# Nanobody mutations against a MerR-type domain

A helical glutamate marks this site on the target, an HTH merR-type domain-containing protein from the Terrabacteria group. Residues from all three CDRs of the starting nanobody meet at its acidic side chain. Every structure and outcome here is a computational prediction, untested by experiment.

Target: MYIKEVSKLYGVKEETLRYYEKIGMIPPVHRTESGIRDYSKEDLGWVENALCMRRAGMPVSAIAEYVQLTMQGDETLKERLNLLMDQKRNLENERAQLDAMITRISGKIDYFRKKMETRL

Starting nanobody: EVQLVESGGGLVQPGGSLRLSCAASDYTLSFFSVGWYRQAPGKGREFVAAISFLGGTAYADSVKGRFTISRDNSKNTVYLQMNSLRAEDTAVYYCAAWSLGPFGRDYWGQGTQVTVSS

Predicted structure:
């Protein structure tokens, strides 16, 4: 898949995709014999990893560190696991906060519905 | 192991239409990006269309305006609507899914044959 299609698939500018590779948020992308970027499924998986981690609030430097640890091989498995567990915990905390806010709003909705019913 | 199953292939005349389906058992496709690839005899697999886990779509230039990828989460199915079919569209069509980052296995279907012939 060429960079134009990848850009459309994820709603990300081509310049941003090149930047991700340049700063190490994704590993070097597979290339054709003529040197044109030809994103494999593995390369797309890395693009999705970068996008997901950015949306979850991970700094660019932390994502690049994760990629570098992965490129070093199995000796860094524990370090990579810890980075992912920390990110999962952060997401779980954000979900819990959203759930709490939904509960508060639901209580207000129930109060007003009951108040409207008693005025009938 | 989760298996992808393609269906809807067949023989069609030039200018005709087909709709391919990609389904998974015990596997929620809406959590994954899904792509269609094709392989003509003696050639490598080429990208046709994809729908991301974010709902964005992309198409190869050779199929733009003729093919449409879609997802029906209630049926856990991804479709490829192929219109205005040409002889050069003749290939085995593969459905594939990929996960976030390098942890995902390549999930491929077994393929479905599409033949465009007068």
């Amino acid at each position: 898949m060429y960079i134009k299609e990848v850009s459309k698939l994820y709603g990300v500018k081509e310049e941003t995709l090149r930047y991700y590779e340049k700063i190490g948020m994704i590993p070097p992308v597979h290339r054709t014999e003529s040197g044109i970027r030809d994103y494999s499924k593995e390369d797309l998986g890395w693009v999705e990893n970068a996008l997901c981690m950015r949306r979850a609030g991970m700094p660019v430097s932390a994502i690049a560190e994760y990629v570098q640890l992965t490129m070093q091989g199995d000796e860094t498995l524990k370090e990579r696991l810890n980075l992912l567990m920390d990110q999962k915990r952060n997401l779980e905390n954000e979900r819990a906060q959203l759930d709490a806010m939904i509960t508060r709003i639901s209580g207000k909705i129930d109060y007003f519905r009951k108040k409207m019913e008693t005025r009938l | 192991e989760v298996q992808l199953v393609e269906s809807g292939g067949g023989l069609v005349q030039p200018g005709g239409s087909l709709r391919l389906s990609c389904a998974a058992s015990d596997y929620t496709l809406s959590f994954f990006s899904v792509g269609w690839y094709r392989q003509a005899p003696g050639k490598g697999r080429e990208f046709v269309a994809a729908i991301s886990f974010l709902g964005g779509t992309a198409y190869a230039d050779s199929v733009k305006g003729r093919f449409t990828i879609s997802r029906d989460n209630s049926k856990n199915t991804v479709y490829l609507q192929m219109n205005s079919l040409r002889a050069e569209d003749t290939a085995v069509y593969y459905c594939a899914a990929w996960s976030l980052g390098p942890f995902g296995r390549d999930y491929w279907g077994q393929g479905t044959q599409v033949t465009v012939s007068s």

Numbering is sequential along each chain and follows no antibody scheme. Mutations are always in the nanobody, and the starting design is the first lead.

## Ser52 to Asp, Gly101 to Arg, Pro102 to Ala

Ser52 in CDR2 lies against the target's Leu9 and Tyr10 and hydrogen bonds to the Leu9 backbone. In CDR3, Gly101 makes a backbone hydrogen bond with target Gly45, and Pro102 touches target Trp46. The combination is predicted to be neutral and is set aside. Asp52 keeps the packing without the hydrogen bond, while Arg101 retains its backbone bond and takes over the Trp46 contact that Ala102 loses. Gains and losses may cancel.

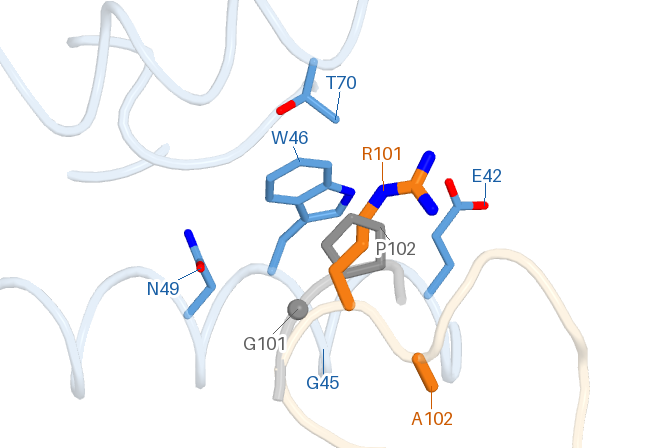
Gly101 to Arg and Pro102 to Ala near target Gly45 and Trp46, with old side chains gray, new ones orange and target residues blue. Here and below, any dashes link polar atoms that lie close in one sampled model; a bond that most other predictions lack is treated as absent in the text.

## Ile51 to Thr, Ser52 to Pro

Ile51 only grazes target Leu9, next to Ser52 and its hydrogen bond. The variant ranks far worse, with no reliable placement on the target. Proline may distort the start of CDR2, or threonine may weaken its hydrophobic support.

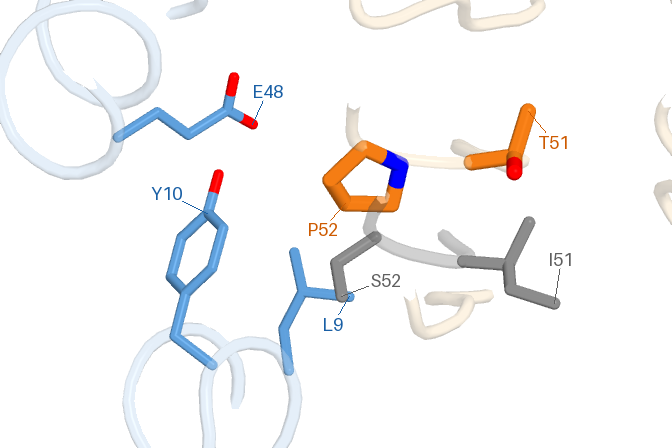
Ser52 to Pro and Ile51 to Thr, with target Leu9, Tyr10 and Glu48.

## Gly104 to Ile

Gly104 in CDR3 makes no lasting contact with the target. Predicted affinity increases, and this variant becomes the current lead. Ile104 has no consistent partner either, so it may act by restricting a flexible loop. Elsewhere, the nanobody's Ala58 gains target Lys8, Ser52 loses its hydrogen bond, and Lys64 loses both a salt bridge to target Glu5 and an unfavorable approach to Lys8.

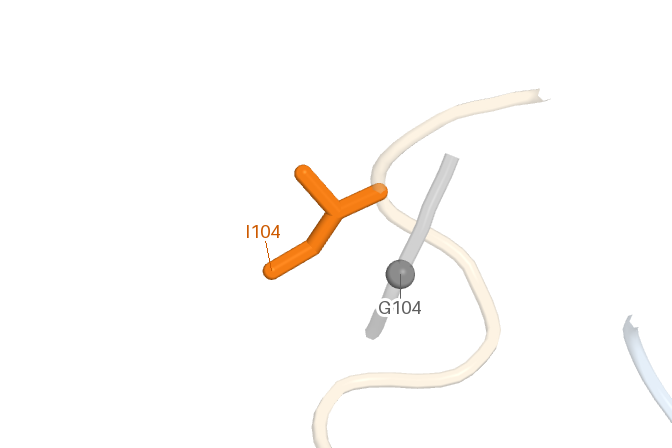
Gly104 to Ile, with the old binder laid onto the new pose and no target residue close enough to draw.

## Leu100 to Ile, Pro102 to Asp, Tyr107 to Phe

In CDR3, Leu100 rests on target Glu48, Asn49 and Cys52, Pro102 meets Trp46, and Tyr107 brushes Lys41. The ranking hardly moves, and the lead stands. Ile100 and Phe107 keep their predecessors' contacts. Asp102 leaves Trp46 and the nanobody's Asp106 loses its salt bridge to Lys41, suggesting that neither interaction is essential.

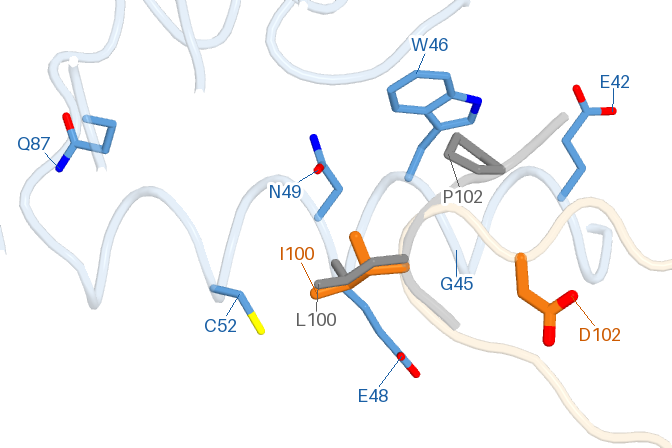
Leu100 to Ile and Pro102 to Asp, with target Trp46, Glu48, Asn49 and Cys52.

## Phe53 to Tyr

Phe53 in CDR2 covers target Glu48 and Cys52. Adding a hydroxyl leaves predicted affinity about the same, so the lead is unchanged. Tyr53 keeps Glu48 but not Cys52, and the Asp106 salt bridge again disappears. Either ring seems to serve here.

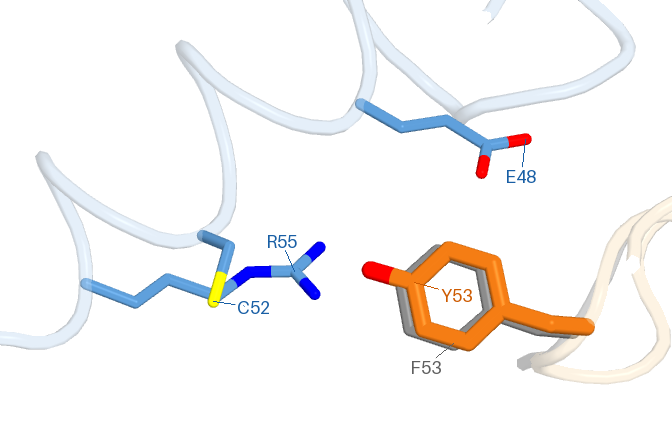
Phe53 to Tyr beside target Glu48, Cys52 and Arg55.

## Ser52 to Tyr

In the current lead, Ser52 nestles against target Leu9 and Tyr10. Tyrosine is predicted to be strongly deleterious. No convincing complex emerges, probably because the ring cannot fit a space suited to serine.

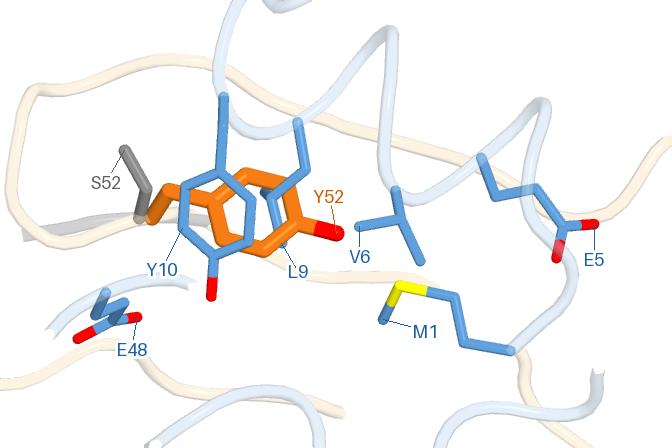
Ser52 to Tyr near target Leu9 and Tyr10, with the variant laid onto the earlier design's pose.

## Leu100 to Ala, Asp106 to Ser

Leu100 spans target Glu48, Asn49 and Cys52, while Asp106, also in CDR3, lies along target Lys41 and forms a salt bridge with it. The modelled interface improves greatly, making this the current lead. Ala100 keeps Glu48 and Asn49, and Ser106 still touches Lys41 without the charge pairing. In this lead, Ile104 also reaches target Glu42, Gly45 and Trp46. Smaller side chains may let CDR3 settle against the helix, though neither mutation is tested alone.

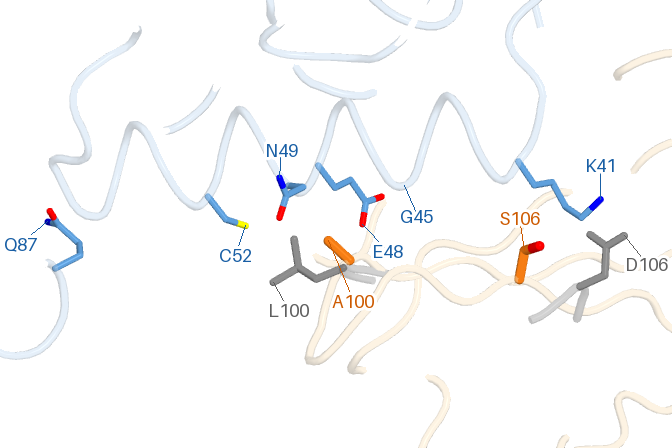
Leu100 to Ala and Asp106 to Ser, with target Lys41, Glu48, Asn49 and Cys52.

## Ser99 to Asn

Ser99 in CDR3 has only glancing contact with target Gly45 and Glu48. The mutation is predicted to be neutral and is not adopted here. Asn99 stays just as peripheral, which probably explains the tolerance.

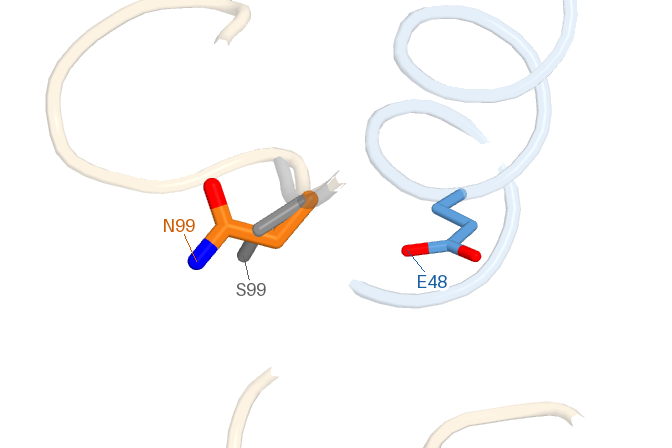
Ser99 to Asn near target Glu48.

## Leu54 to Arg, Gly56 to Phe, Ile104 to Tyr

In CDR2, Leu54 skims target Arg55 and Gly56 skims Leu9, while Ile104 sits on Glu42, Gly45 and Trp46. Predicted affinity decreases sharply. Phe56 gains target Leu9, Tyr10 and Gly11, but Arg54 brings a positive charge close to Arg55. Tyr104 touches Glu42 and hydrogen bonds to its backbone, giving up Gly45 and Trp46. Repulsion and lost packing are both plausible causes.

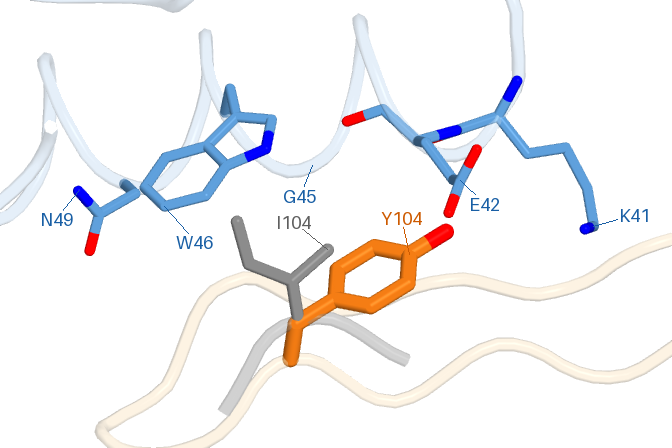
Ile104 to Tyr among target Glu42, Gly45 and Trp46.

## Phe53 to Tyr, Leu54 to Asp, Ile104 to Gly

Phe53 contacts target Glu48, Leu54 lies at the edge of Arg55, and Ile104 covers the patch around Gly45. This variant ranks level with the current lead, which stays. Tyr53 adds a hydrogen bond to Arg55 and Asp54 forms a salt bridge with it, while Gly104 loses touch with the target. The new polar contacts may offset the missing isoleucine.

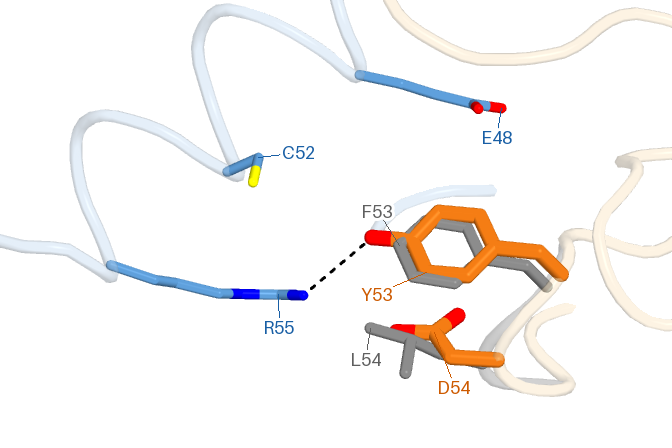
Phe53 to Tyr and Leu54 to Asp, with target Glu48, Cys52 and Arg55.

## Thr57 to Ile

Thr57 in CDR2 is in marginal contact with target Lys8 and Leu9. The modelled interface is no better or worse, and threonine is kept. Ile57 remains on the fringe, where its extra hydrophobic surface probably goes unused.

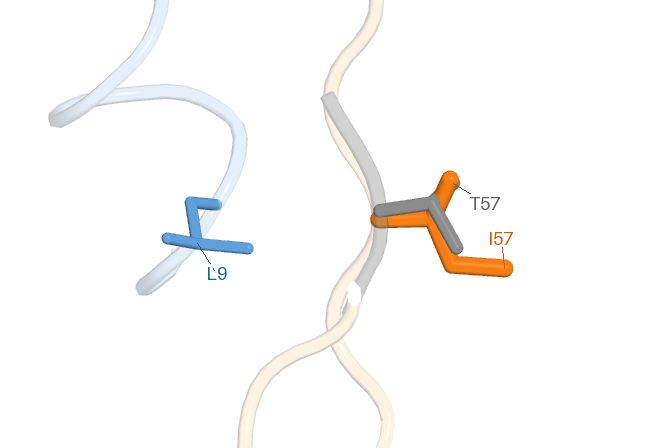
Thr57 to Ile near target Leu9.

## Ser99 to Ala, Ala100 to Leu, Ile104 to Gln

Ser99 grazes target Gly45 and Glu48, Ala100 meets Glu48 and Asn49, and Ile104 lies over Glu42, Gly45 and Trp46. The variant ranks worse. Ala99 stays peripheral, Leu100 trades Asn49 for Cys52, and Gln104 finds no stable partner, although the nanobody's Pro102 regains Trp46. Renewed bulk at 100 or lost packing at 104 could account for the decline.

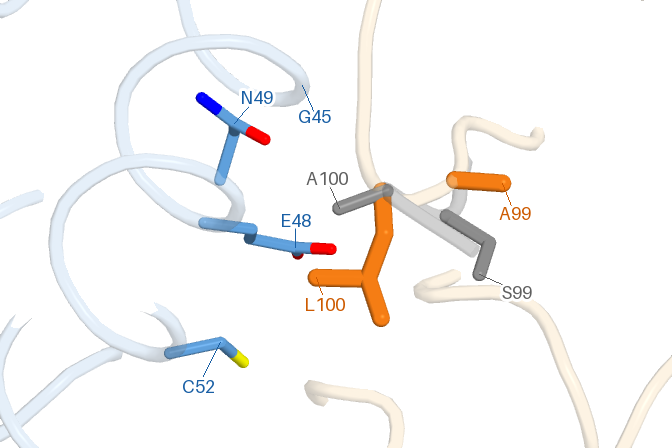
Ala100 to Leu and Ser99 to Ala, with target Gly45, Glu48, Asn49 and Cys52.

## Ser52 to His

Ser52 still adjoins target Leu9 and Tyr10. With histidine, the modelled interface deteriorates severely. His52 touches the same residues, so the contacts do not explain the loss, though crowding by the ring would agree with the tyrosine result.

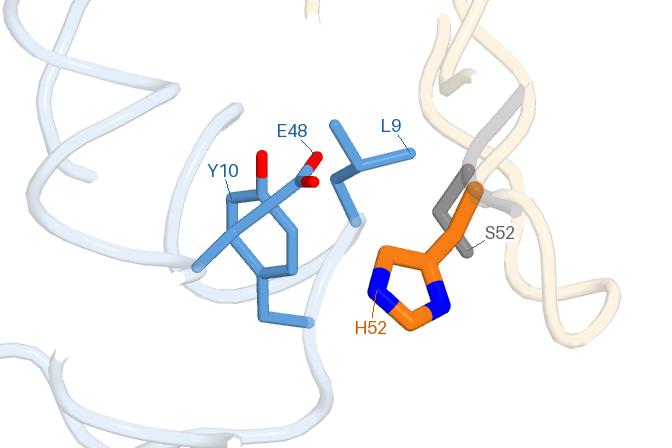
Ser52 to His beside target Leu9, Tyr10 and Glu48.

## Ser52 to Lys, Phe53 to Tyr, Tyr107 to Phe

The original side chains touch target Leu9 and Tyr10 (Ser52), Glu48 (Phe53) and, faintly, Lys41 (Tyr107). Together the mutations are predicted to be highly deleterious, and the binding mode becomes uncertain. The long lysine is the likeliest cause, since both aromatic swaps appear in neutral variants.

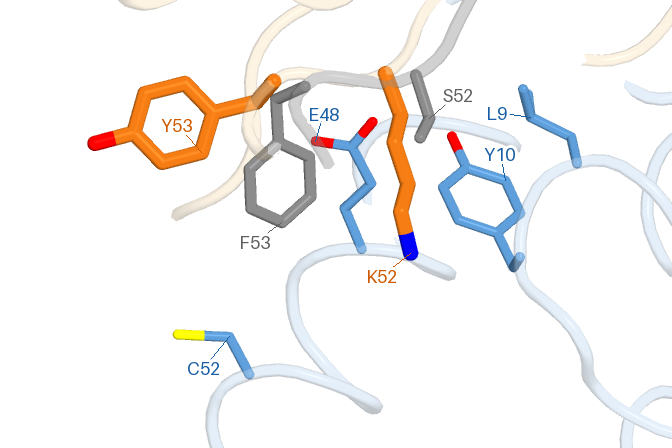
Ser52 to Lys and Phe53 to Tyr, with target Leu9, Tyr10 and Glu48.

## Ser33 to Tyr, Ile104 to Asn

Ser33 in CDR1 hydrogen bonds to target Glu48, and Ile104 rests on Glu42, Gly45 and Trp46. The pair ranks far below the current lead and yields no dependable pose. Tyrosine may be too large for the serine's place, while asparagine removes hydrophobic surface; their effects cannot be separated.

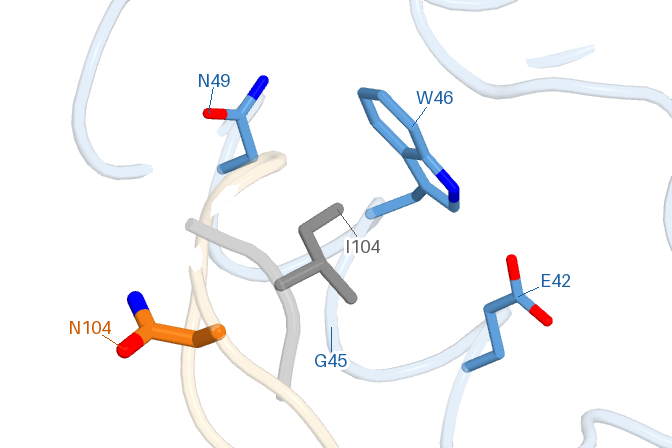
Ile104 to Asn near target Glu42, Gly45 and Trp46, with the variant laid onto the earlier design's pose.

## Ser33 to Asp

Here the serine that hydrogen bonds to target Glu48 changes alone. Predicted affinity decreases steeply. Asp33 touches and hydrogen bonds to target Tyr10, but puts a negative charge beside Glu48. The nanobody's Trp98 loses its hydrogen bond to that glutamate, while the Ala100 backbone gains one. Repulsion and the loss of side-chain donors probably outweigh the new bonds.

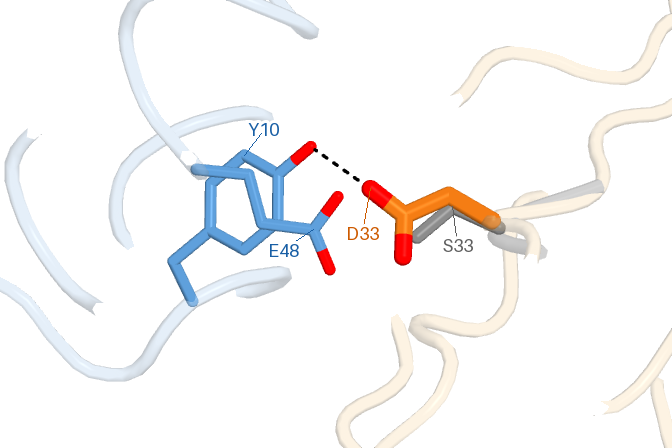
Ser33 to Asp with target Tyr10 and Glu48.

## Phe53 to Tyr, Ser99 to Asn, Phe103 to Pro

Phe53 lies against target Glu48, and Ser99 brushes Gly45 and Glu48. Phe103 in CDR3, which touches target Tyr66 in the starting design, now has no regular partner. The combination is predicted to be beneficial and becomes the current lead. Its contacts at these positions are unchanged and offer no explanation. Because Tyr53 and Asn99 are each neutral alone, loop stiffening by Pro103 is a reasonable guess, but a joint effect is also possible.

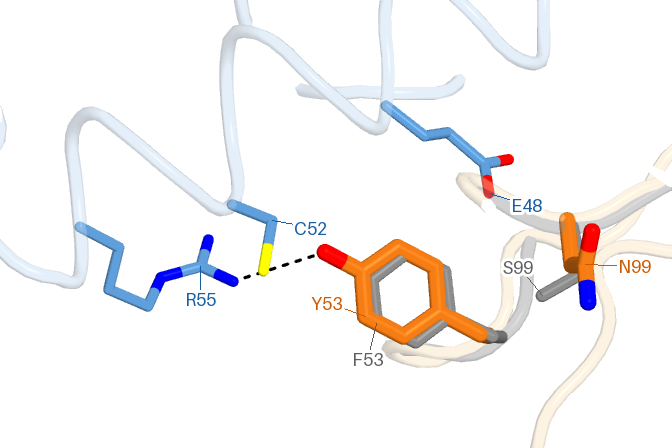
Phe53 to Tyr and Ser99 to Asn, with target Glu48, Cys52 and Arg55.

## Ala50 to Arg

Ala50 in CDR2 presses against target Leu9. Arginine ranks much worse, and the nanobody can no longer be placed with confidence. A long, charged side chain is probably hard to accommodate against this leucine.

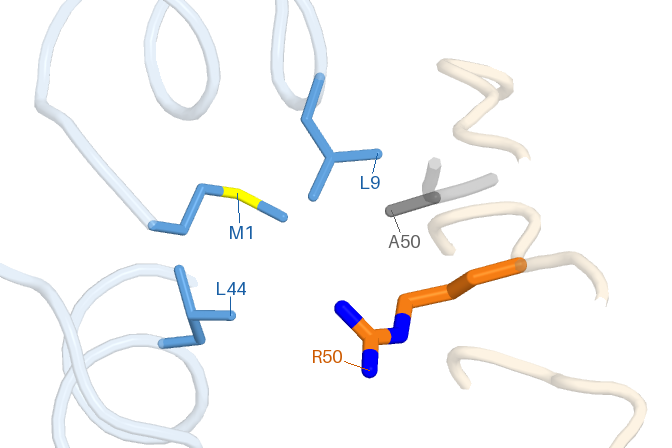
Ala50 to Arg near target Met1, Leu9 and Leu44.

## The resulting design

The best design carries Phe53 to Tyr, Ser99 to Asn, Leu100 to Ala, Phe103 to Pro, Gly104 to Ile and Asp106 to Ser. It ranks far better than the start, and its interface is predicted with confidence.

Final nanobody: EVQLVESGGGLVQPGGSLRLSCAASDYTLSFFSVGWYRQAPGKGREFVAAISYLGGTAYADSVKGRFTISRDNSKNTVYLQMNSLRAEDTAVYYCAAWNAGPPIRSYWGQGTQVTVSS

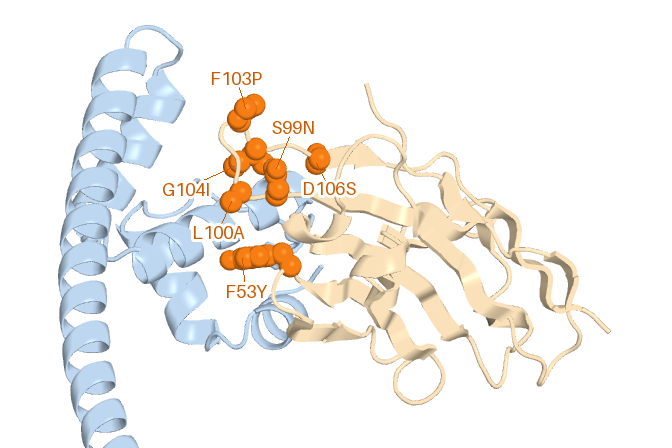
The whole final complex, with the target pale blue, the binder pale orange and side chains that differ from the start as orange spheres.

## What this target wants

The predictions favor neutral hydrogen bond donors around target Glu48, supplied by the nanobody's Ser33 and Trp98, with Phe or Tyr alongside at 53. Trp98, never mutated, also hydrogen bonds to target Tyr10 and contacts Met1, Lys41 and Leu44. Against target Leu9 and Tyr10, they favor small residues such as Ala50 and Ser52. The nanobody's Phe47, Ala58 and Asp61 cover the rest of the target's N-terminal stretch, with Asp61 paired to Lys4.

In CDR3, the favored arrangement is a hydrophobic Ile104 over target Gly45 and Trp46, with small Ala100 and Ser106 as a pair, and possibly proline at 103. Target Lys41 is met by Ala96, Ser106 and Trp108 without needing a salt bridge from 106.

The predictions argue against an acid at 33 and bulky side chains at 50 or 52. Less certainly, because these come only in combinations, they also disfavor proline at 52, tyrosine at 33, polar replacements for Ile104, and a positive charge at 54 facing target Arg55.